Scientist: The target is the eliciting plant response-like protein from Dikarya: MTAVACSDGANGLITRYKWQTQGQIPKFPYIGGAQAIAGWNSKSCGTCWKLSYKGKSINVLAIDHTDAGFNISPAAMNALTNNQAVKLGRVDATATQVAVSNCGLKK

The starting design is a 94-residue minibinder: MRYEFMIFSRGGRPVVGHFYRDGRLPLVRSPTPSSREEAIRAARALLRLIRRSRRFRRALRRHYSPRHIRRIARALRRAIRNGEVDAIFFSFEV

Predicted complex (target, then binder):
């Protein structure tokens, strides 16, 4: 948790939820970096995103920065792509922000 | 719990994608190494860029403070030594 943009600070996930490791995130490993996270302590830290690809959808929690789109864990990509994460590496998908309850957060 | 280290890149370099005008699509990526050894090589390469490239550090500073860059470097050293760290997901243009 300390190396990602959403580590500490007022909007950080260590601060808000006391998660010291990524494995303590309720829906781990459905996590990733998102363009909405501009950098450290972004106001968009801990937002939940529904990603849809060829009729499959997953929800991922945004915990780190990426310049464009989403950079997600291998398990999340396999769920999105019917276990083709290694073969595909990247896909075009649609993304919609959803309520954080979809990522297992209580609010 | 064991976490695999990963770095997003295209051809070993960070890339910048673009959102489409209609608000659909961000490009979804997971540059998954095929083995633990490949993940360690990627971590070593990223650590070398952080240590040796002023241009790369300058690009990283657009999003992370010097303190956080030191945390990223520490996480990479642990990944190289043990192969077990929390993943990092960042990408950016250099």

How does it sit?

Colleague: Every structure and outcome here is computed, with nothing measured. The binder's third strand pairs its backbone with target F70, I72 and V91, while its fourth follows the target's H65–D67 loop. Binder V28 and F89 fill largely hydrophobic patches, and binder H63, Y64 and H68 lie around target W40 and D64.

Scientist: Take residues as the binder's unless we mark them as the target's. What does S30M/S91N do?

Colleague: It underperforms in silico, so the starting design remains the template. Loop residue S30 nestles against target I72 and M77, and S91 in strand 4 hydrogen-bonds to target T66. Larger side chains may crowd these sites, but the candidate has no reliable pose.

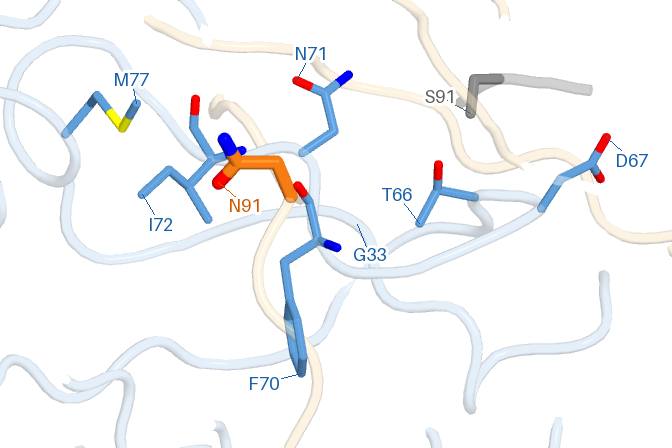
S91N overlaid on the earlier pose near target T66 and D67, with the old side chain gray, the new one orange and target residues blue. Dashes in these pictures mark polar contacts in a single prediction; only those that persist from model to model count as bonds in the text.

Scientist: And F8M/R10E/I88L?

Colleague: Predicted affinity increases, and all three changes carry forward. Two previously idle positions in strand 1 engage: flexible M8 lies against target F28 and S73, and E10 hydrogen-bonds to the backbone of target A75. L88 keeps the loop's contact with target A3. No change can be credited alone.

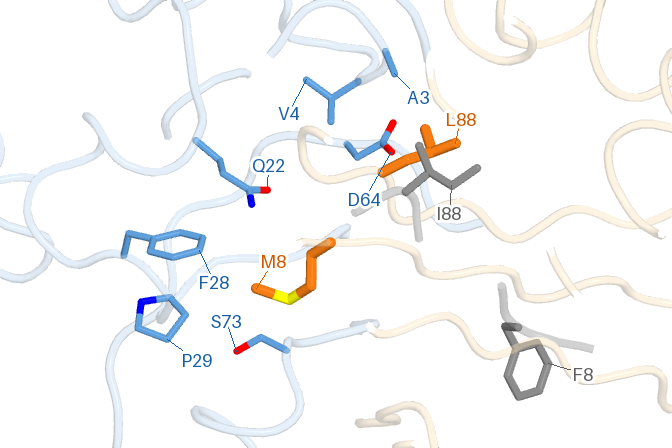
F8M and I88L near target F28, S73 and A3, with the old binder overlaid on the new pose.

Scientist: What about L27K/Y64Q/I72F?

Colleague: It is far inferior by the score and cannot be placed confidently. In the template, L27 rests on target A93 and T94, Y64 on target A5, and I72 on target A3. Added charge, a lost ring or extra bulk could each disturb that packing.

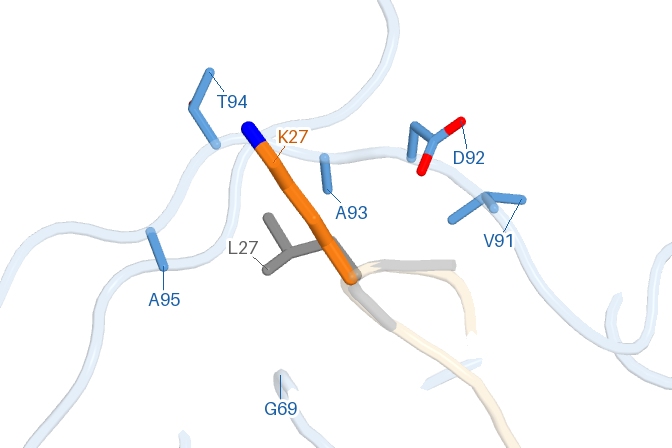
L27K near target D92, A93 and T94.

Scientist: How does Y64N/D86L fare?

Colleague: Predicted affinity decreases sharply, leaving no trustworthy pose. Both loop residues make hydrogen bonds in the template, Y64 to target D64 and D86 to the backbone of target M1 and Q22. Asparagine may be too short, and leucine's side chain cannot hydrogen-bond.

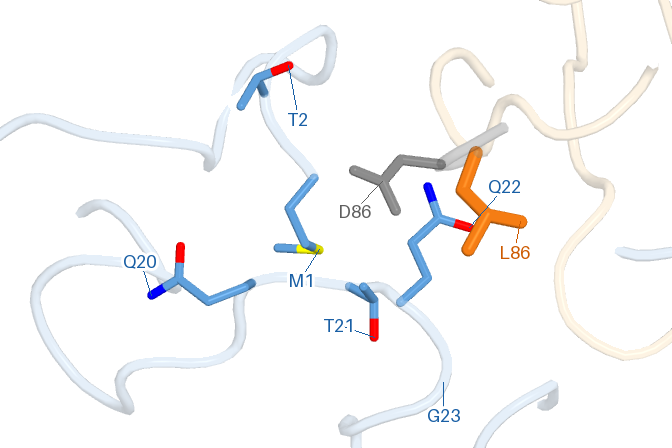
D86L near target M1, T2 and Q22.

Scientist: And R29Q/D86S?

Colleague: That is predicted to impair binding severely. From strand 3, R29 hydrogen-bonds to target T66 and the backbone of target A68. Both replacements are shorter and may miss their partners, though the pose is too uncertain to tell.

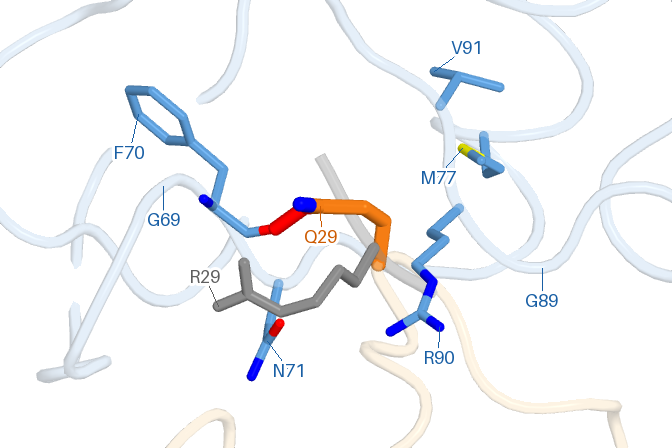
R29Q near target F70, N71 and R90.

Scientist: What happens with D86S/F90I?

Colleague: It is inferior by the score, again without a dependable pose. Serine may lose D86's hydrogen bonds, while F90 in strand 4 only grazes target D64, H65 and N71. Their effects cannot be separated.

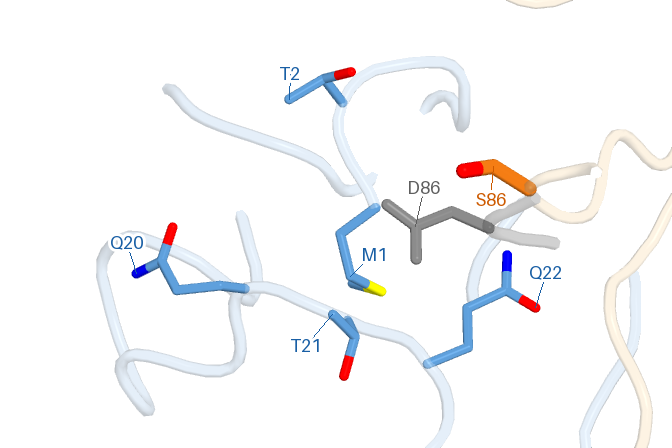
D86S near target M1, T2 and Q22.

Scientist: And H68N/D86E?

Colleague: This candidate outperforms the template in silico and replaces it. In helix 3, N68 retains histidine's contacts with target A3 and W40 but gives up target V4 and A5. E86 hydrogen-bonds along the backbone of target M1, T2 and A3, releasing target Q22. Glutamate's extra reach plausibly suits that chain end, although neither change is isolated.

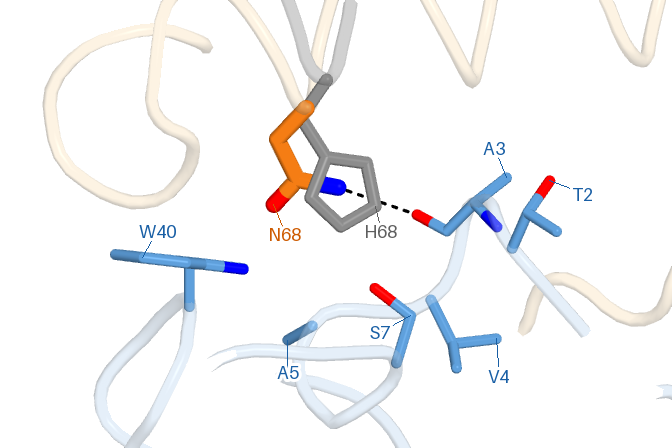
H68N near target A3, V4 and W40.

Scientist: What does P31Y/V85R do?

Colleague: These loop changes are predicted to be harmful. P31 sits against target P74, which tyrosine merely brushes, and R85 loses valine's backbone hydrogen bond to target Q22. Compact proline may fit that surface better.

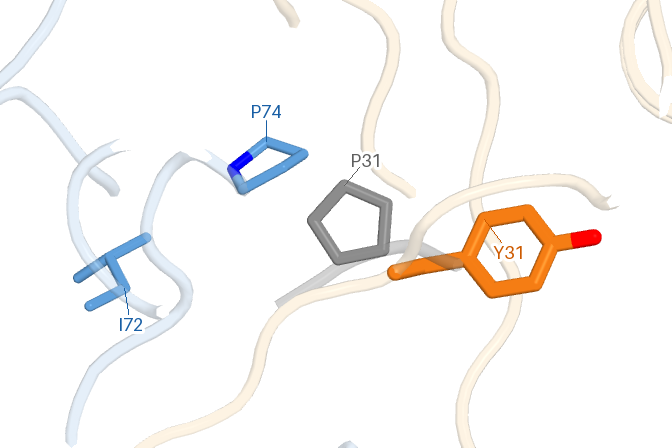
P31Y near target I72 and P74.

Scientist: How about E10F/Y64E?

Colleague: Predicted affinity decreases greatly. E10 has no stable contact in this template, and F10 gains one with target P29. However, E64 trades tyrosine's packing and hydrogen bond for a negative charge beside target D64, making repulsion a likely contributor.

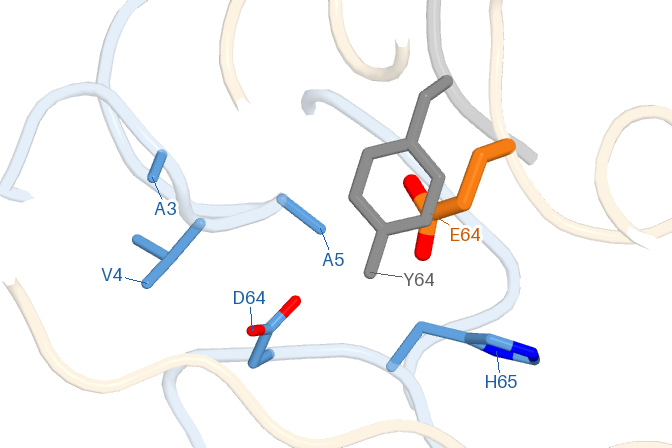
Y64E near target A5 and D64.

Scientist: And E4A/V28H?

Colleague: It underperforms badly in silico. V28 tucks among target L51, I72 and M77 and pairs its backbone with target V91, whereas histidine makes only glancing contacts. A polar ring probably suits this greasy pocket poorly. In strand 1, alanine also loses E4's contact with target N71.

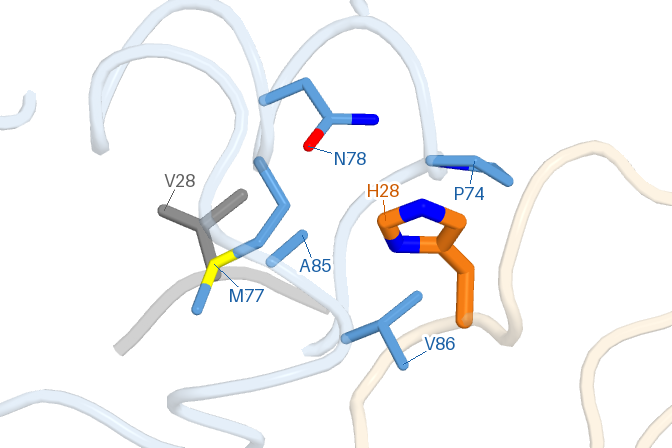
V28H near target M77, A85 and V86, with the old binder overlaid on the new pose.

Scientist: What about S9Q/F90A?

Colleague: It is predicted to be very harmful, which the contacts at these positions hardly explain. Q9 loses a faint touch on target F28, and A90 skims the same residues as phenylalanine. Perhaps F90 supports the binder's own fold.

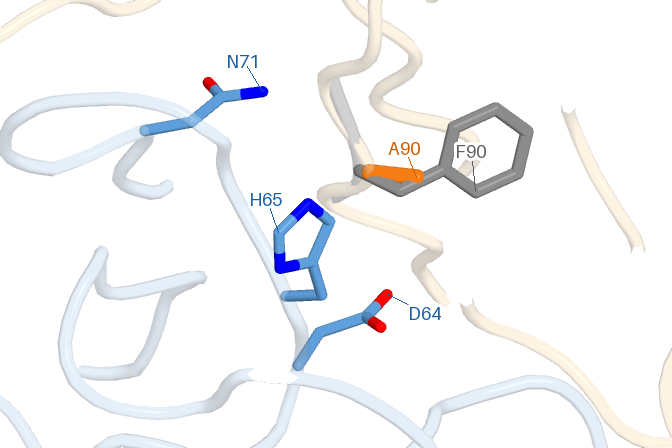
F90A near target D64, H65 and N71.

Scientist: And M8Q/V28L/S65P?

Colleague: The candidate is inferior by the score. L28 touches more of the pocket, adding target F70 and A93, and P65 keeps serine's loop contact with target W40. Polar Q8 loses methionine's packing against target F28. That loss may be responsible, or leucine may crowd the pocket.

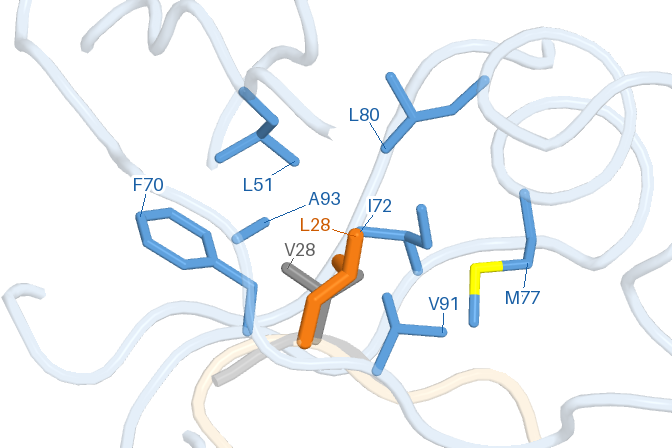
V28L among target L51, F70, I72 and M77.

Scientist: How does V15Y/L27S compare?

Colleague: It is predicted to improve binding and becomes the template. In strand 2, Y15 reaches target P74, where valine had no lasting contact. S27 sheds leucine's packing but keeps the strand pairing and adds a hydrogen bond to the backbone of target A93. Either the ring against proline or the small polar side chain could explain the gain.

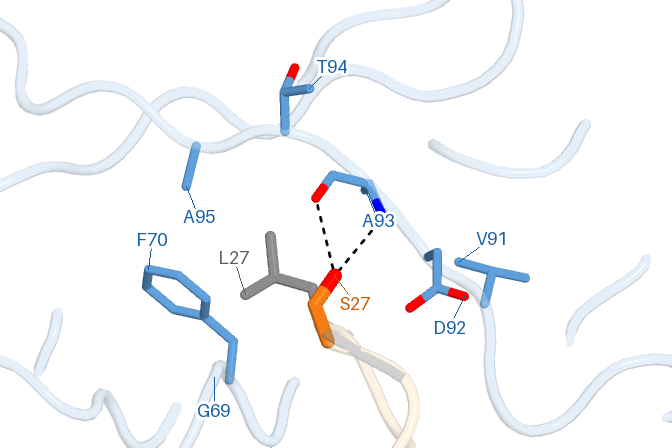
L27S near target F70, D92 and A93.

Scientist: What does R71L/F89Y do?

Colleague: Predicted affinity decreases steeply. Leucine removes helix 3's salt bridge to target D8. Y89 keeps its backbone hydrogen bonds but loses packing with target I31 and S73, perhaps because its hydroxyl fits poorly there.

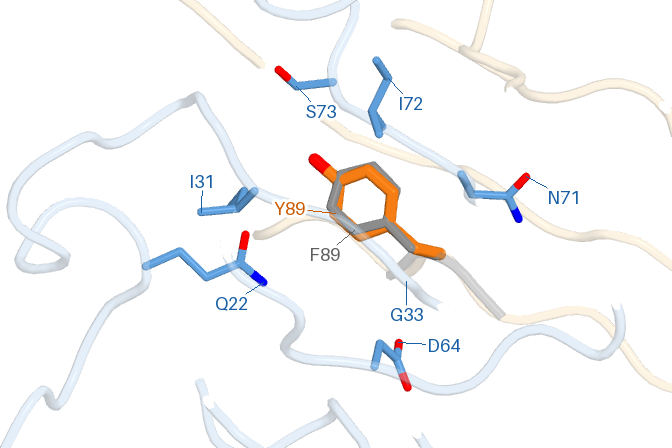
F89Y near target I31, N71 and S73.

Scientist: And P31V/S65I?

Colleague: It is far inferior by the score. Valine loosens proline's contact with target P74, while I65 still meets target W40. Those small differences hardly account for so large a drop, but losing proline's rigidity might contribute.

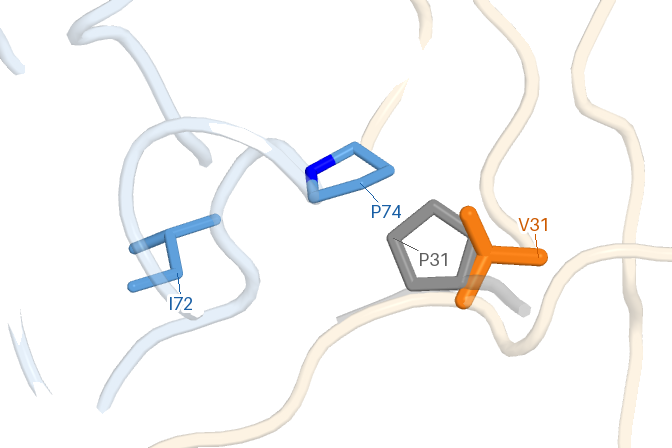
P31V near target I72 and P74.

Scientist: What about E10D/F90I?

Colleague: The pair is predicted to impair binding heavily. E10 now lies against target P29, P74 and A75, hydrogen-bonding to the last one's backbone, and shorter aspartate seems unable to reach as well. I90 loses even phenylalanine's light contacts.

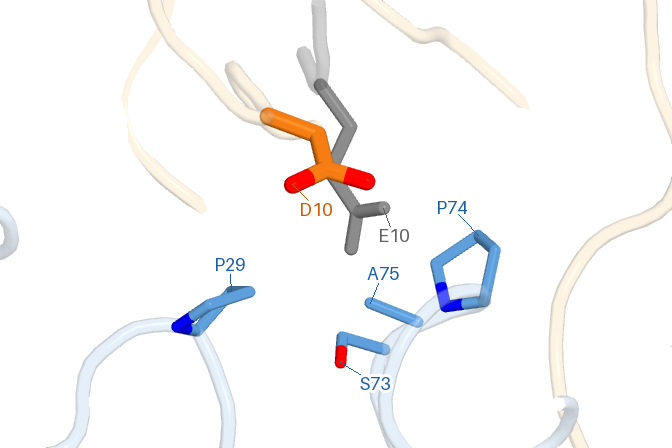
E10D near target P29, P74 and A75.

Scientist: And M6A/M8F/S27T?

Colleague: It underperforms in silico. Alanine weakens M6's contact with target N71, and F8 exchanges target I31 for target P74. T27 keeps serine's bonds and adds contacts, but E10 loses its bond to target A75, so the cost may lie in strand 1.

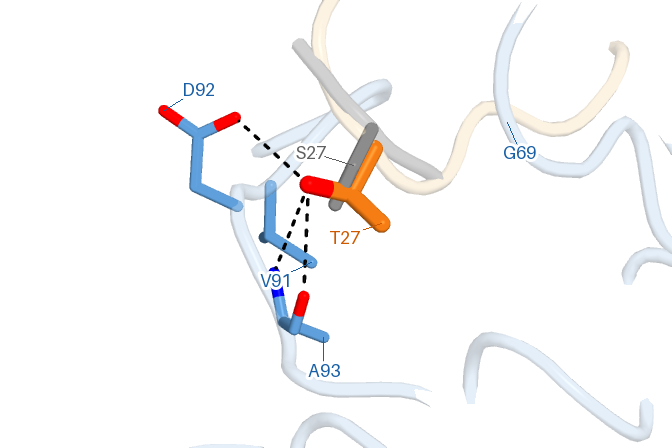
S27T near target V91, D92 and A93.

Scientist: Which design comes out best overall?

Colleague: The one carrying F8M/R10E/V15Y/L27S/H68N/D86E/I88L. It is far superior to the start by the score, and its interface is confidently predicted.

Its sequence is: MRYEFMIMSEGGRPYVGHFYRDGRLPSVRSPTPSSREEAIRAARALLRLIRRSRRFRRALRRHYSPRNIRRIARALRRAIRNGEVEALFFSFEV

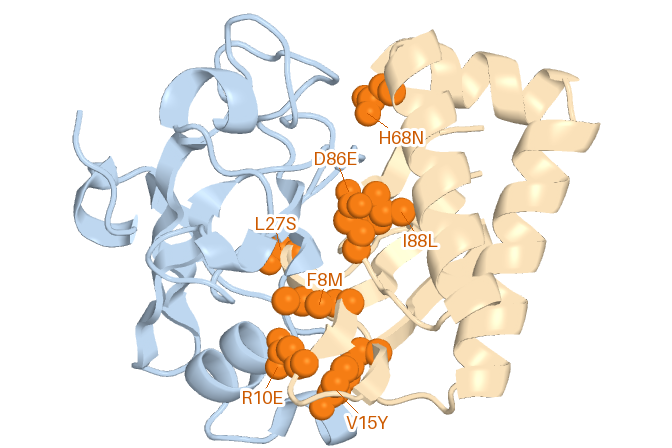
The final complex, with the target pale blue, the binder pale orange and side chains that differ from the start as orange spheres.

Scientist: So what does this target want from a binder?

Colleague: The changes come in groups, so individual preferences are inferences. The predictions favor backbone pairing from binder positions 27–29 to target F70, I72 and V91, and from S91 to target H65 and D67. They favor nonpolar anchors, compact valine at 28 and phenylalanine at 89, while serine suffices at 27. M8, Y15 and P31 cover the target's surface around F28 and P74.

Polar groups seem to need reach: glutamates at 10 and 86 for the target's backbone, arginine at 29 for target A68, tyrosine at 64 for target D64, and arginine at 71 for target D8.

The predictions argue against a negative charge beside target D64, polar rings at 28 or 89, larger residues at 30 and 91, and shortening those long polar side chains. They also favor keeping P31 and F90, since every candidate replacing either fares worse despite their modest contacts.